The target is a short-chain dehydrogenase with this sequence: MTQGRIGAGTRAAVIGASGGIGGALATLLAARGAEVLCFSRSGAAPQGMTAARLDVTDEASIAAAAEGAGTLDLVIVATGALHGATLAPEKDMRALNADRLIESFRVNAVGPALVAKHFLPLLRRHAPTVFACLSARVGSIGDNRVGGWHGYRASKAALNMLLKTLAIETARKRPQAVILALQPGTVDTALSKPFQGAVKPEHLFTPDQAAAHLLDVIEKATPDCSGALFDWRGERLPY

The binder starts as this 78-residue miniprotein: SEDEEEVLEIMQKYFSGSENKGEFEDFEQALEFFSYLYNISKRNGKLPKKALEKFFKDSPEELEKFLKHYENFVKWWE

Structure prediction before any mutation:
Amino acid sequence: MTQGRIGAGTRAAVIGASGGIGGALATLLAARGAEVLCFSRSGAAPQGMTAARLDVTDEASIAAAAEGAGTLDLVIVATGALHGATLAPEKDMRALNADRLIESFRVNAVGPALVAKHFLPLLRRHAPTVFACLSARVGSIGDNRVGGWHGYRASKAALNMLLKTLAIETARKRPQAVILALQPGTVDTALSKPFQGAVKPEHLFTPDQAAAHLLDVIEKATPDCSGALFDWRGERLPY
Amino acid sequence: SEDEEEVLEIMQKYFSGSENKGEFEDFEQALEFFSYLYNISKRNGKLPKKALEKFFKDSPEELEKFLKHYENFVKWWE
């Protein structure tokens, strides 16, 4: 079956829409004719788009955003990139810090799970729908060869488990809903800048390119892959 | 050494062996490998040069480029 194309008639919510991949996703969805609801921590959105405030660490803000959203066909949580000192990689086990670990889990796992709690009920009941979160290859336990990055790896693994568990639960009442964890590849941002010279040139993407890859994966997803972790190519990654 | 053997084995898995290039699949792979290499270097007091030279034996220009990227990582990391 050809999945329905995202376009006119699609109502989408993008959390983390102020810039980067989230902003590119919102813009691309709107260019395809979708009705896009933008949400960001500050309430900012791409030029010409209006957003409401949603902070994934503040469940009341998530609940308020969901009350105003109405029925949705697509929800994308484009948050959880590394930022600043609070998510800096641990250099070794001596750098393990309880507050930093908890904050990594709060932002990268708990936040997206609470978005799912409030937004999954908004998915259209008798049609194909998708709930997707940005995840990371380093959250794969099966693919972890060298260690390090303790909190980030653990928080993305927790996200993947939470999404899988939610996928099993959601399938009971919404058998056409698909819940995805998506790895976007290397996107040209301040975070990836130090490493871009070391990455295969053909695997370094603008935010617009990354958004296009992720929407292609979303359009091709079917219920039998609900809960899976996919990369930007549409390849299934081990948990 | 066991560390040198492990480094070479991981490099052979991470990179295309046919051209001996040190180009990573994504920035997360680069970060994880460079941080791993950094920790080995700190533990041993030196970079595992034998493993790097063996992997890049036919491509000294690629070794130089790889080490430049590693040096940039160390500046950022520290």

All structures and binding outcomes here are computational predictions, and none has been measured.

What happens when the binder's Glu23 goes to Phe, Phe24 to Trp and Leu31 to Val? Glu23 rests against target Lys200, Phe24 pairs its backbone with target Ala198 and Lys200, and Leu31 lies on target Trp149 and Phe195.

Result: Predicted binding is far weaker, and no reliable pose emerges. Bulky rings may disturb the loop's backbone pairing, but the cause cannot be traced.

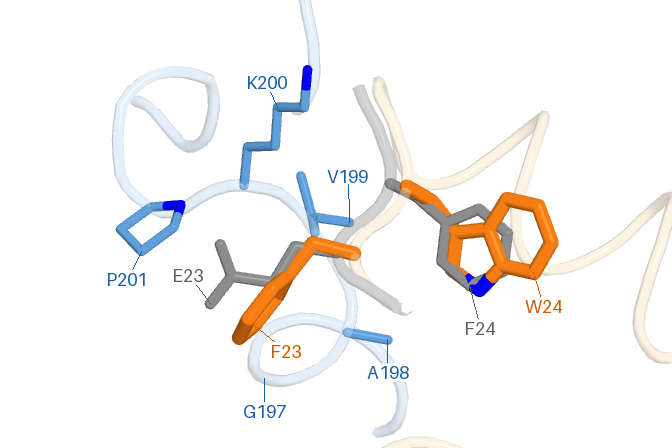
Phe24 to Trp and Glu23 to Phe near target Ala198 and Lys200, with old side chains gray, new ones orange and target residues blue. Dashes in these pictures mark polar contacts in a single prediction; a bond that most other predictions lack is treated as absent in the text.

The starting design remains the baseline. How does it fare with Tyr36 to Ala and His69 to Asn? Tyr36 touches target Val146, while His69 hydrogen-bonds to the backbone of target Gly197 and contacts Ala198.

Result: Predicted affinity is lower. Asn69 preserves the histidine's contacts, but Ala36 no longer reaches the target, and salt bridges to target Arg137 and Arg233 drop away elsewhere. Uncovering Val146 is the likelier cost.

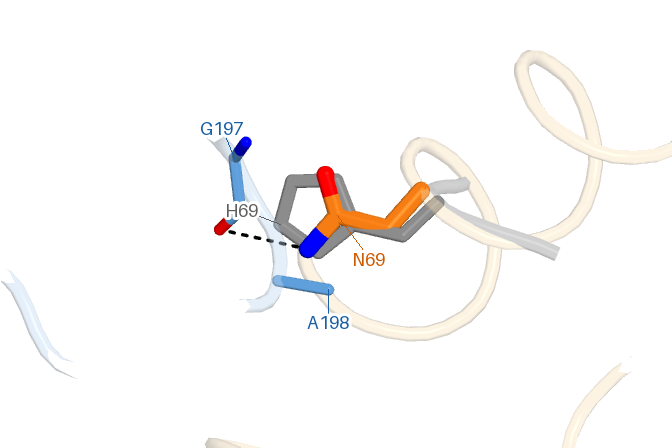
His69 to Asn beside target Gly197 and Ala198.

What about Glu23 to Lys, Phe24 to Met and Phe27 to Tyr? The first two line target Ala198 and Lys200, and Phe27, in helix 2, nestles among target Thr186, Leu191, Ser192 and Phe195.

Result: The calculation strongly disfavors this variant. Met24 and Tyr27 retain the old contacts, and Lys23 adds a hydrogen bond to target Gly197, so contacts do not explain the drop. A hydroxyl in a largely nonpolar pocket, or a positive charge beside target Lys200, could be responsible.

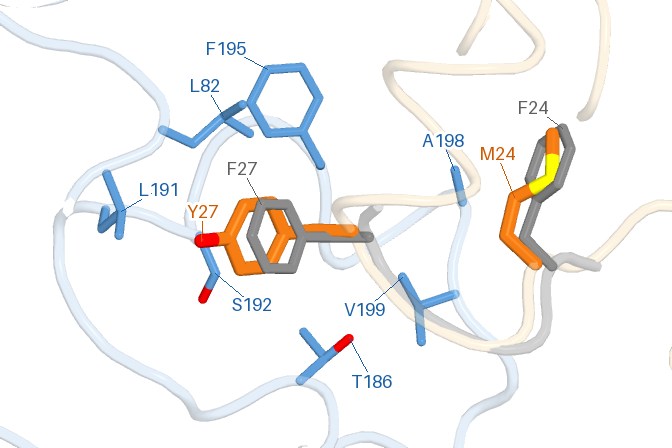
Phe27 to Tyr and Phe24 to Met among target Thr186, Leu191, Phe195 and Ala198.

Suppose His69 to Asn is paired with Glu6 to Phe. Glu6, in helix 1, has no lasting contact with the target, and His69 bonds to target Gly197. Which way does the prediction move?

Result: The modelled interaction gets stronger, and both edits enter the baseline. Asn69 keeps the backbone hydrogen bond, Phe6 grazes target Arg145, and binder Glu9 gains a salt bridge to that arginine. Neither edit can be credited alone, though the outcome suggests that Ala36 was the earlier liability.

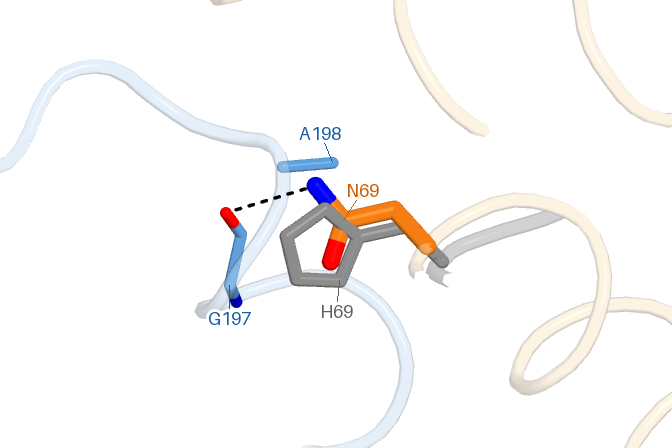
His69 to Asn with target Gly197 and Ala198.

How does this baseline respond to Leu31 to Met, Glu32 to Asp and Ser41 to Ala, all in helix 2? Leu31 now touches target Pro89, Trp149 and Phe195. Glu32 contacts target Val146 and forms a salt bridge with Arg153, while Ser41 makes no consistent contact.

Result: Predicted binding is weaker. Met31 loses target Pro89, Asp32 keeps its partners, and Ala41 stays clear. Aspartate is shorter than glutamate and less suited to a helix, so it may hold the same bridge less comfortably.

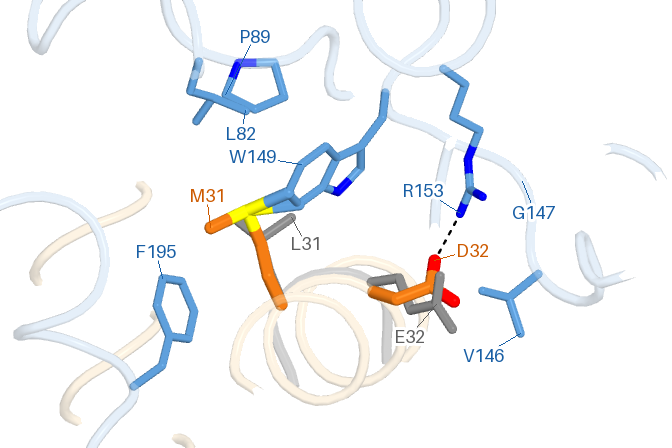
Glu32 to Asp and Leu31 to Met near target Trp149, Arg153 and Phe195.

What follows from Glu25 to Met, Leu31 to Asn and Glu32 to Asn? Glu25 forms salt bridges with target Lys200 and Arg233 and hydrogen-bonds to His203. Leu31 lies on target Trp149 and Phe195, and Glu32 pairs with target Arg153.

Result: These edits are expected to reduce affinity. Met25 touches target His203 and Trp232, Asn31 stays against Trp149 and Phe195, and Asn32 hydrogen-bonds to Gly147 and Arg153. Neutral contacts probably fail to replace the lost salt bridges.

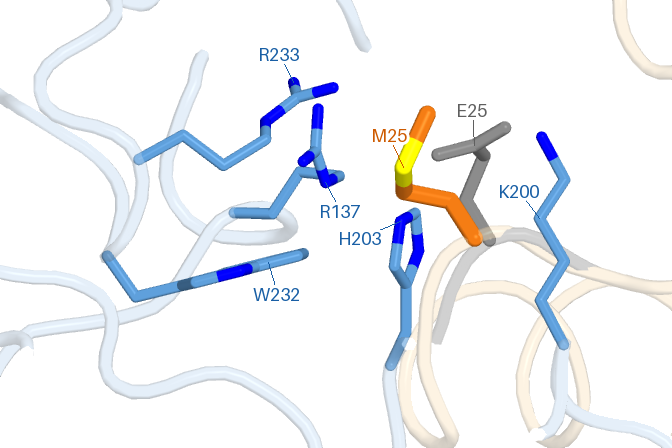
Glu25 to Met near target Lys200, His203, Trp232 and Arg233.

Consider Tyr14 to Arg, Glu25 to Ala and Glu32 to Lys. Tyr14 leans on target Val146, and the glutamates pair with target Lys200, Arg233 and Arg153. What does the calculation make of them?

Result: Predicted affinity is much lower, with no dependable placement of the binder. Removing acids and adding bases plausibly creates repulsion from this positively charged surface.

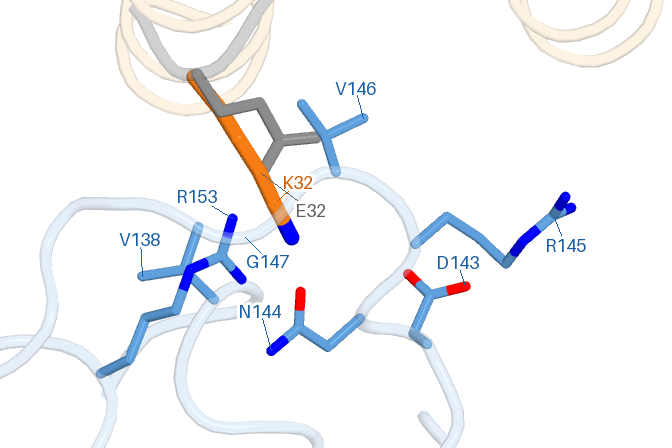
Glu32 to Lys near target Val146 and Arg153, with the variant laid onto the baseline's pose.

What is the effect of Gln29 to Arg and Glu78 to Phe? Gln29 only brushes target Arg137, and the terminal Glu78 just reaches target Lys91.

Result: The modelled interaction gets weaker. Arg29 forms a salt bridge with target Asp143 but also crowds the like-charged Arg137. Phe78 settles against target Lys91, while binder Trp77 loses its backbone hydrogen bond to that lysine. Either cost could outweigh the new contacts.

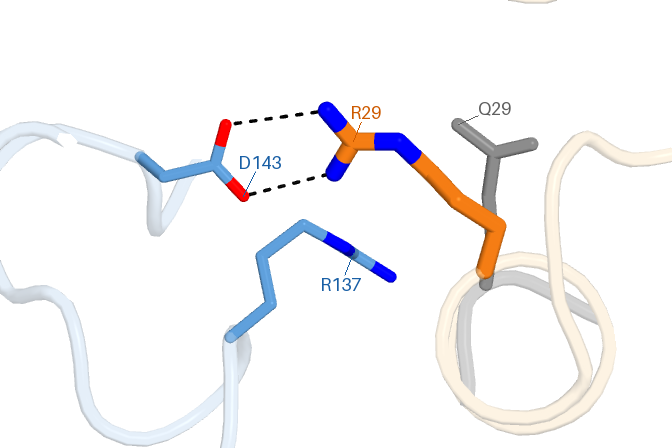
Gln29 to Arg beside target Arg137 and Asp143.

How do Tyr14 to Leu, Glu28 to Pro and Tyr36 to His compare with the baseline? Both tyrosines touch target Val146. Glu28 hydrogen-bonds to the backbone of target Arg137 and contacts Val138 and Trp149.

Result: Predicted binding is much weaker. Leu14 still meets Val146, but His36 only skims it. Pro28 keeps the nonpolar contacts without the hydrogen bond, and salt bridges to target Arg145 and Arg233 vanish elsewhere. The lost bond and looser cover over Val146 may both contribute.

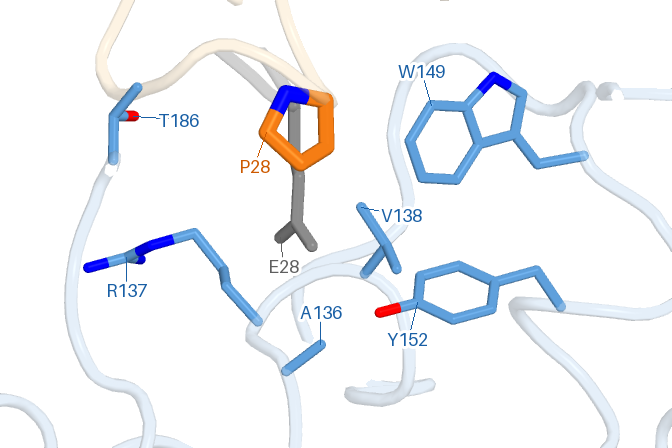
Glu28 to Pro near target Arg137, Val138 and Trp149.

What if Glu32 to Asp comes with Glu78 to Tyr? Glu32 meets target Val146 and Arg153, and Glu78 lightly contacts target Lys91.

Result: This pair is expected to reduce affinity sharply. Asp32 keeps its bridge and Tyr78 lies against Lys91, but binder Glu28 slips off target Val138 and Trp149. As with Phe78, binder Trp77 loses its hydrogen bond, hinting that a terminal ring displaces its neighbor.

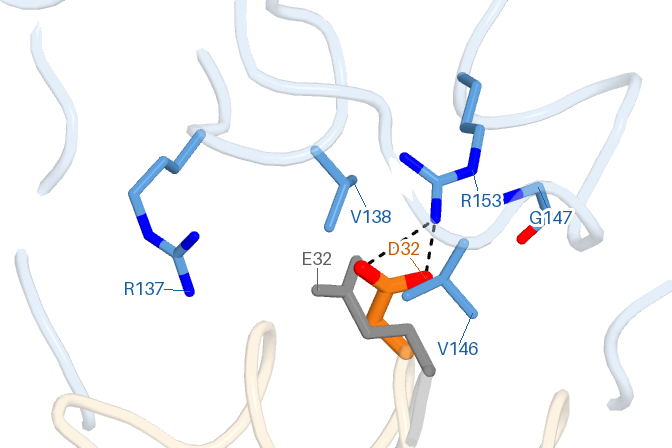
Glu32 to Asp among target Arg137, Val146 and Arg153.

Where do Gln12 to Glu and Leu31 to Met leave the prediction? Gln12 has no regular partner on the target, whereas Leu31 contacts target Pro89, Trp149 and Phe195.

Result: Predicted affinity is essentially unchanged, and the baseline stands. Glu12 remains out of contact, and Met31 reproduces the leucine's packing. Methionine seems tolerated here, which points toward Asp32 or Ala41 in the earlier variant containing Met31.

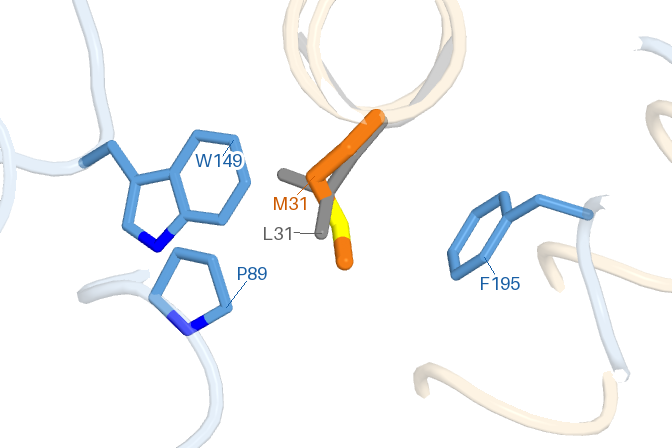
Leu31 to Met against target Pro89, Trp149 and Phe195.

What comes of Phe6 to Val, Leu31 to Gly and Lys65 to Phe? Phe6 grazes target Arg145, Leu31 sits against target Pro89, Trp149 and Phe195, and Lys65, in helix 4, brushes target Gly197.

Result: The calculation favors this variant, which becomes the baseline. Val6 makes no stable contact, Gly31 has only faint contact with Trp149 and Phe195, and Phe65 still just brushes Gly197. Binder Glu28, however, gains packing against target Ala136 and Arg137 and a hydrogen bond to the Val138 backbone. Removing the leucine may let helix 2 seat differently, although no edit is isolated.

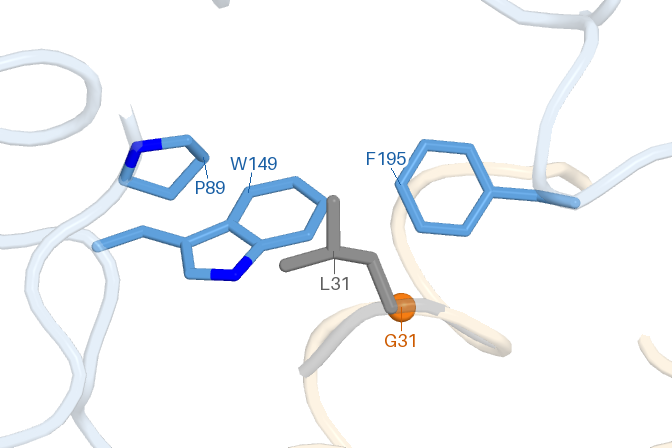
Leu31 to Gly beside target Pro89, Trp149 and Phe195.

From here, what do Gly31 to Met and Glu32 to Asp do? Gly31 lies just within reach of target Trp149 and Phe195, and Glu32 now bridges both target Arg137 and Arg153.

Result: The modelled interaction gets far weaker. Met31 makes fuller contact with the aromatic rings, but Asp32 loses Arg137, and binder Ser35 loses a hydrogen bond to target Trp149. Aspartate is probably too short to serve both arginines, and methionine may undo the new seating.

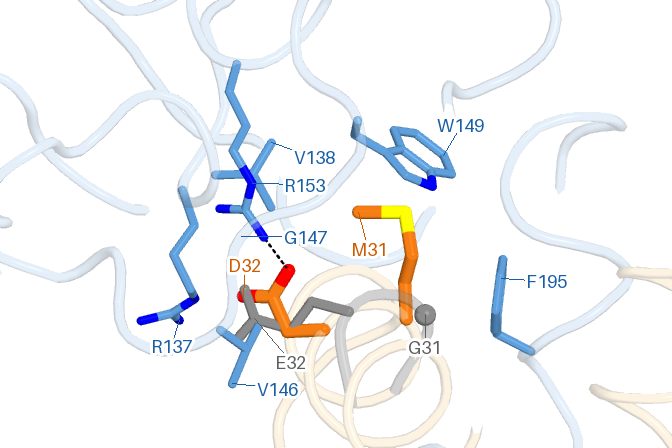
Glu32 to Asp and Gly31 to Met near target Arg137, Trp149, Arg153 and Phe195.

How about Asn20 to Asp with Gly31 to Phe? Asn20 sits in a loop with no persistent target contact, and Gly31 skims target Trp149 and Phe195.

Result: Predicted affinity falls steeply. Asp20 stays out of contact, while Phe31 presses against target Pro89, Trp149 and Phe195. Binder Ser35 again loses its hydrogen bond, and binder Trp76 leaves target His83. The ring likely wedges the surfaces apart despite its added contacts.

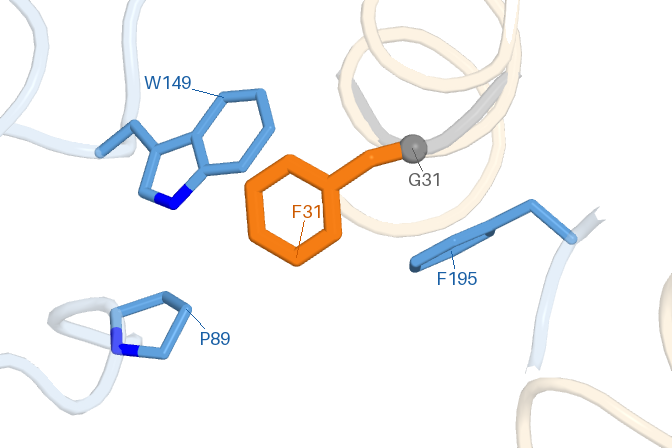
Gly31 to Phe among target Pro89, Trp149 and Phe195.

What is expected from Glu32 to Trp and Trp77 to Glu? Glu32 pairs with target Arg137 and Arg153. Trp77 covers target Pro89, Glu90 and Lys91, and its backbone hydrogen-bonds to the lysine.

Result: The variant is heavily disfavored by the calculation. Trp32 finds target Lys91, Val146, Gly148 and Trp149 but cannot form salt bridges, and Glu77 disengages. Binder Asp26 also loses target Arg137 and Gln183. A charged anchor and an aromatic one appear to have gone together.

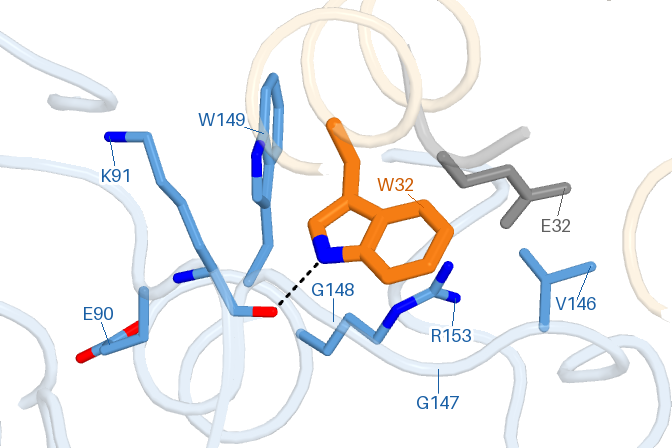
Glu32 to Trp near target Lys91, Val146, Trp149 and Arg153.

How does the binder fare with Asp26 to Ser and Glu32 to Tyr? Asp26 forms a salt bridge with target Arg137 and a hydrogen bond with Gln183, while Glu32 bridges target Arg137 and Arg153.

Result: Predicted binding is far weaker. Ser26 makes only glancing contacts, and Tyr32 lies against target Val138, Val146, Trp149 and Arg153. Binder Glu28 also lets go of target Arg137. Stripping these arginines of acidic partners probably costs more than the ring returns.

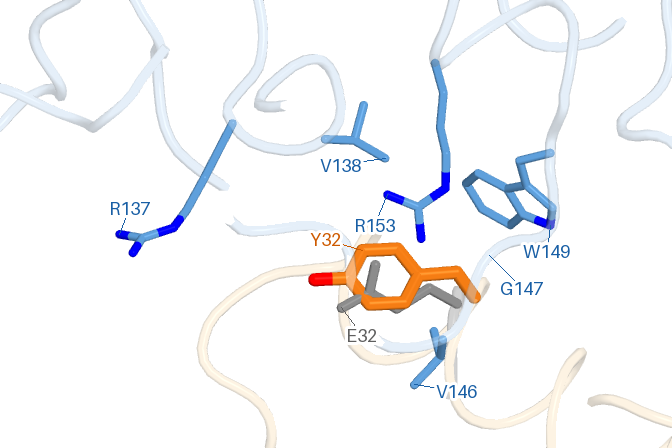
Glu32 to Tyr among target Arg137, Val138, Trp149 and Arg153.

What do Ala30 to Arg and Tyr36 to Met bring? Ala30 lightly touches target Ala198, and Tyr36 rests on target Val146.

Result: Predicted affinity is greatly lower, and the binder finds no convincing pose. Arginine may be too large for the space by Ala198, though losing the tyrosine could also matter.

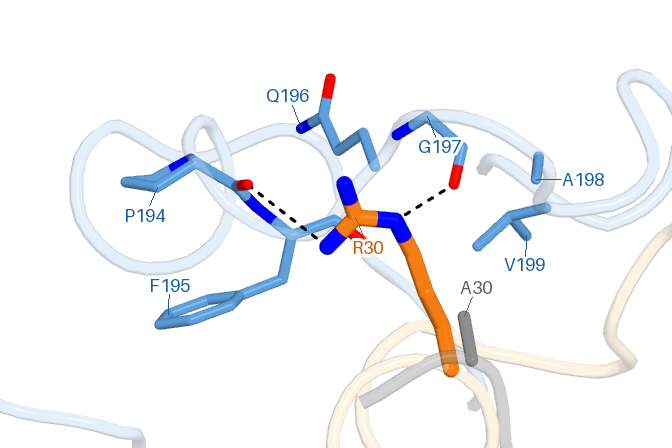
Ala30 to Arg near target Phe195, Gly197 and Ala198.

What happens with Ser18 to Trp and Ser35 to Ile? Ser18, in a loop, grazes target Lys200, and Ser35 hydrogen-bonds to target Trp149.

Result: The modelled interaction gets much weaker. Trp18 finds no steady partner, and Ile35 contacts Trp149 without the hydrogen bond. A small polar side chain probably fits better here, although Trp18 may share the blame.

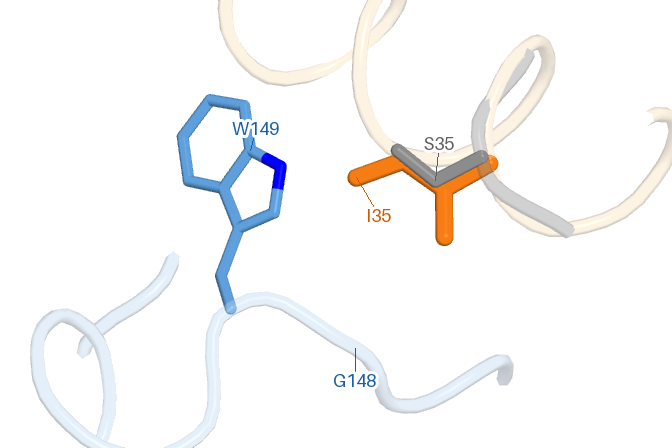
Ser35 to Ile beside target Gly148 and Trp149.

The best design overall carries Glu6 to Val, Leu31 to Gly, Lys65 to Phe and His69 to Asn. It has a confidently modelled interface and far stronger predicted binding than the start. Its sequence is: SEDEEVVLEIMQKYFSGSENKGEFEDFEQAGEFFSYLYNISKRNGKLPKKALEKFFKDSPEELEFFLKNYENFVKWWE

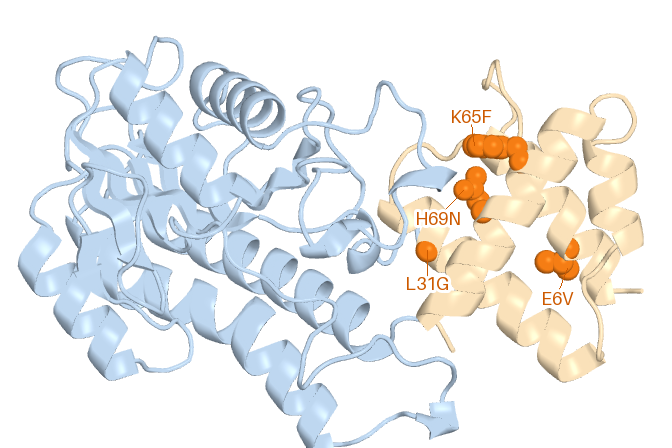
The whole final complex, with the target pale blue, the binder pale orange and side chains that differ from the start as orange spheres.

Because edits came in groups, the lessons for single positions are inferences. The predictions favor acids facing the target's basic residues: binder Glu25 at Lys200, Asp26 at Arg137, and the longer glutamate at position 32 for Arg137 and Arg153. They also favor hydrogen bonds to the target's backbone, from binder Phe24 to Ala198 and Lys200, Glu28 to Arg137 and Val138, and Asn69 to Gly197.

Aromatic side chains supply much of the modelled packing. Binder Phe27, Phe73 and Trp76 gather around target Phe195, Tyr36 covers target Val146, and Trp77 lies along target Pro89 to Lys91. Between them, the best design uses small residues, Ala30, Gly31 and Ser35, with the serine bonding to target Trp149. The predictions argue against adding bulk at those small positions, placing positive charge near the target's arginines, putting a ring at position 78, or trading salt bridges for extra packing.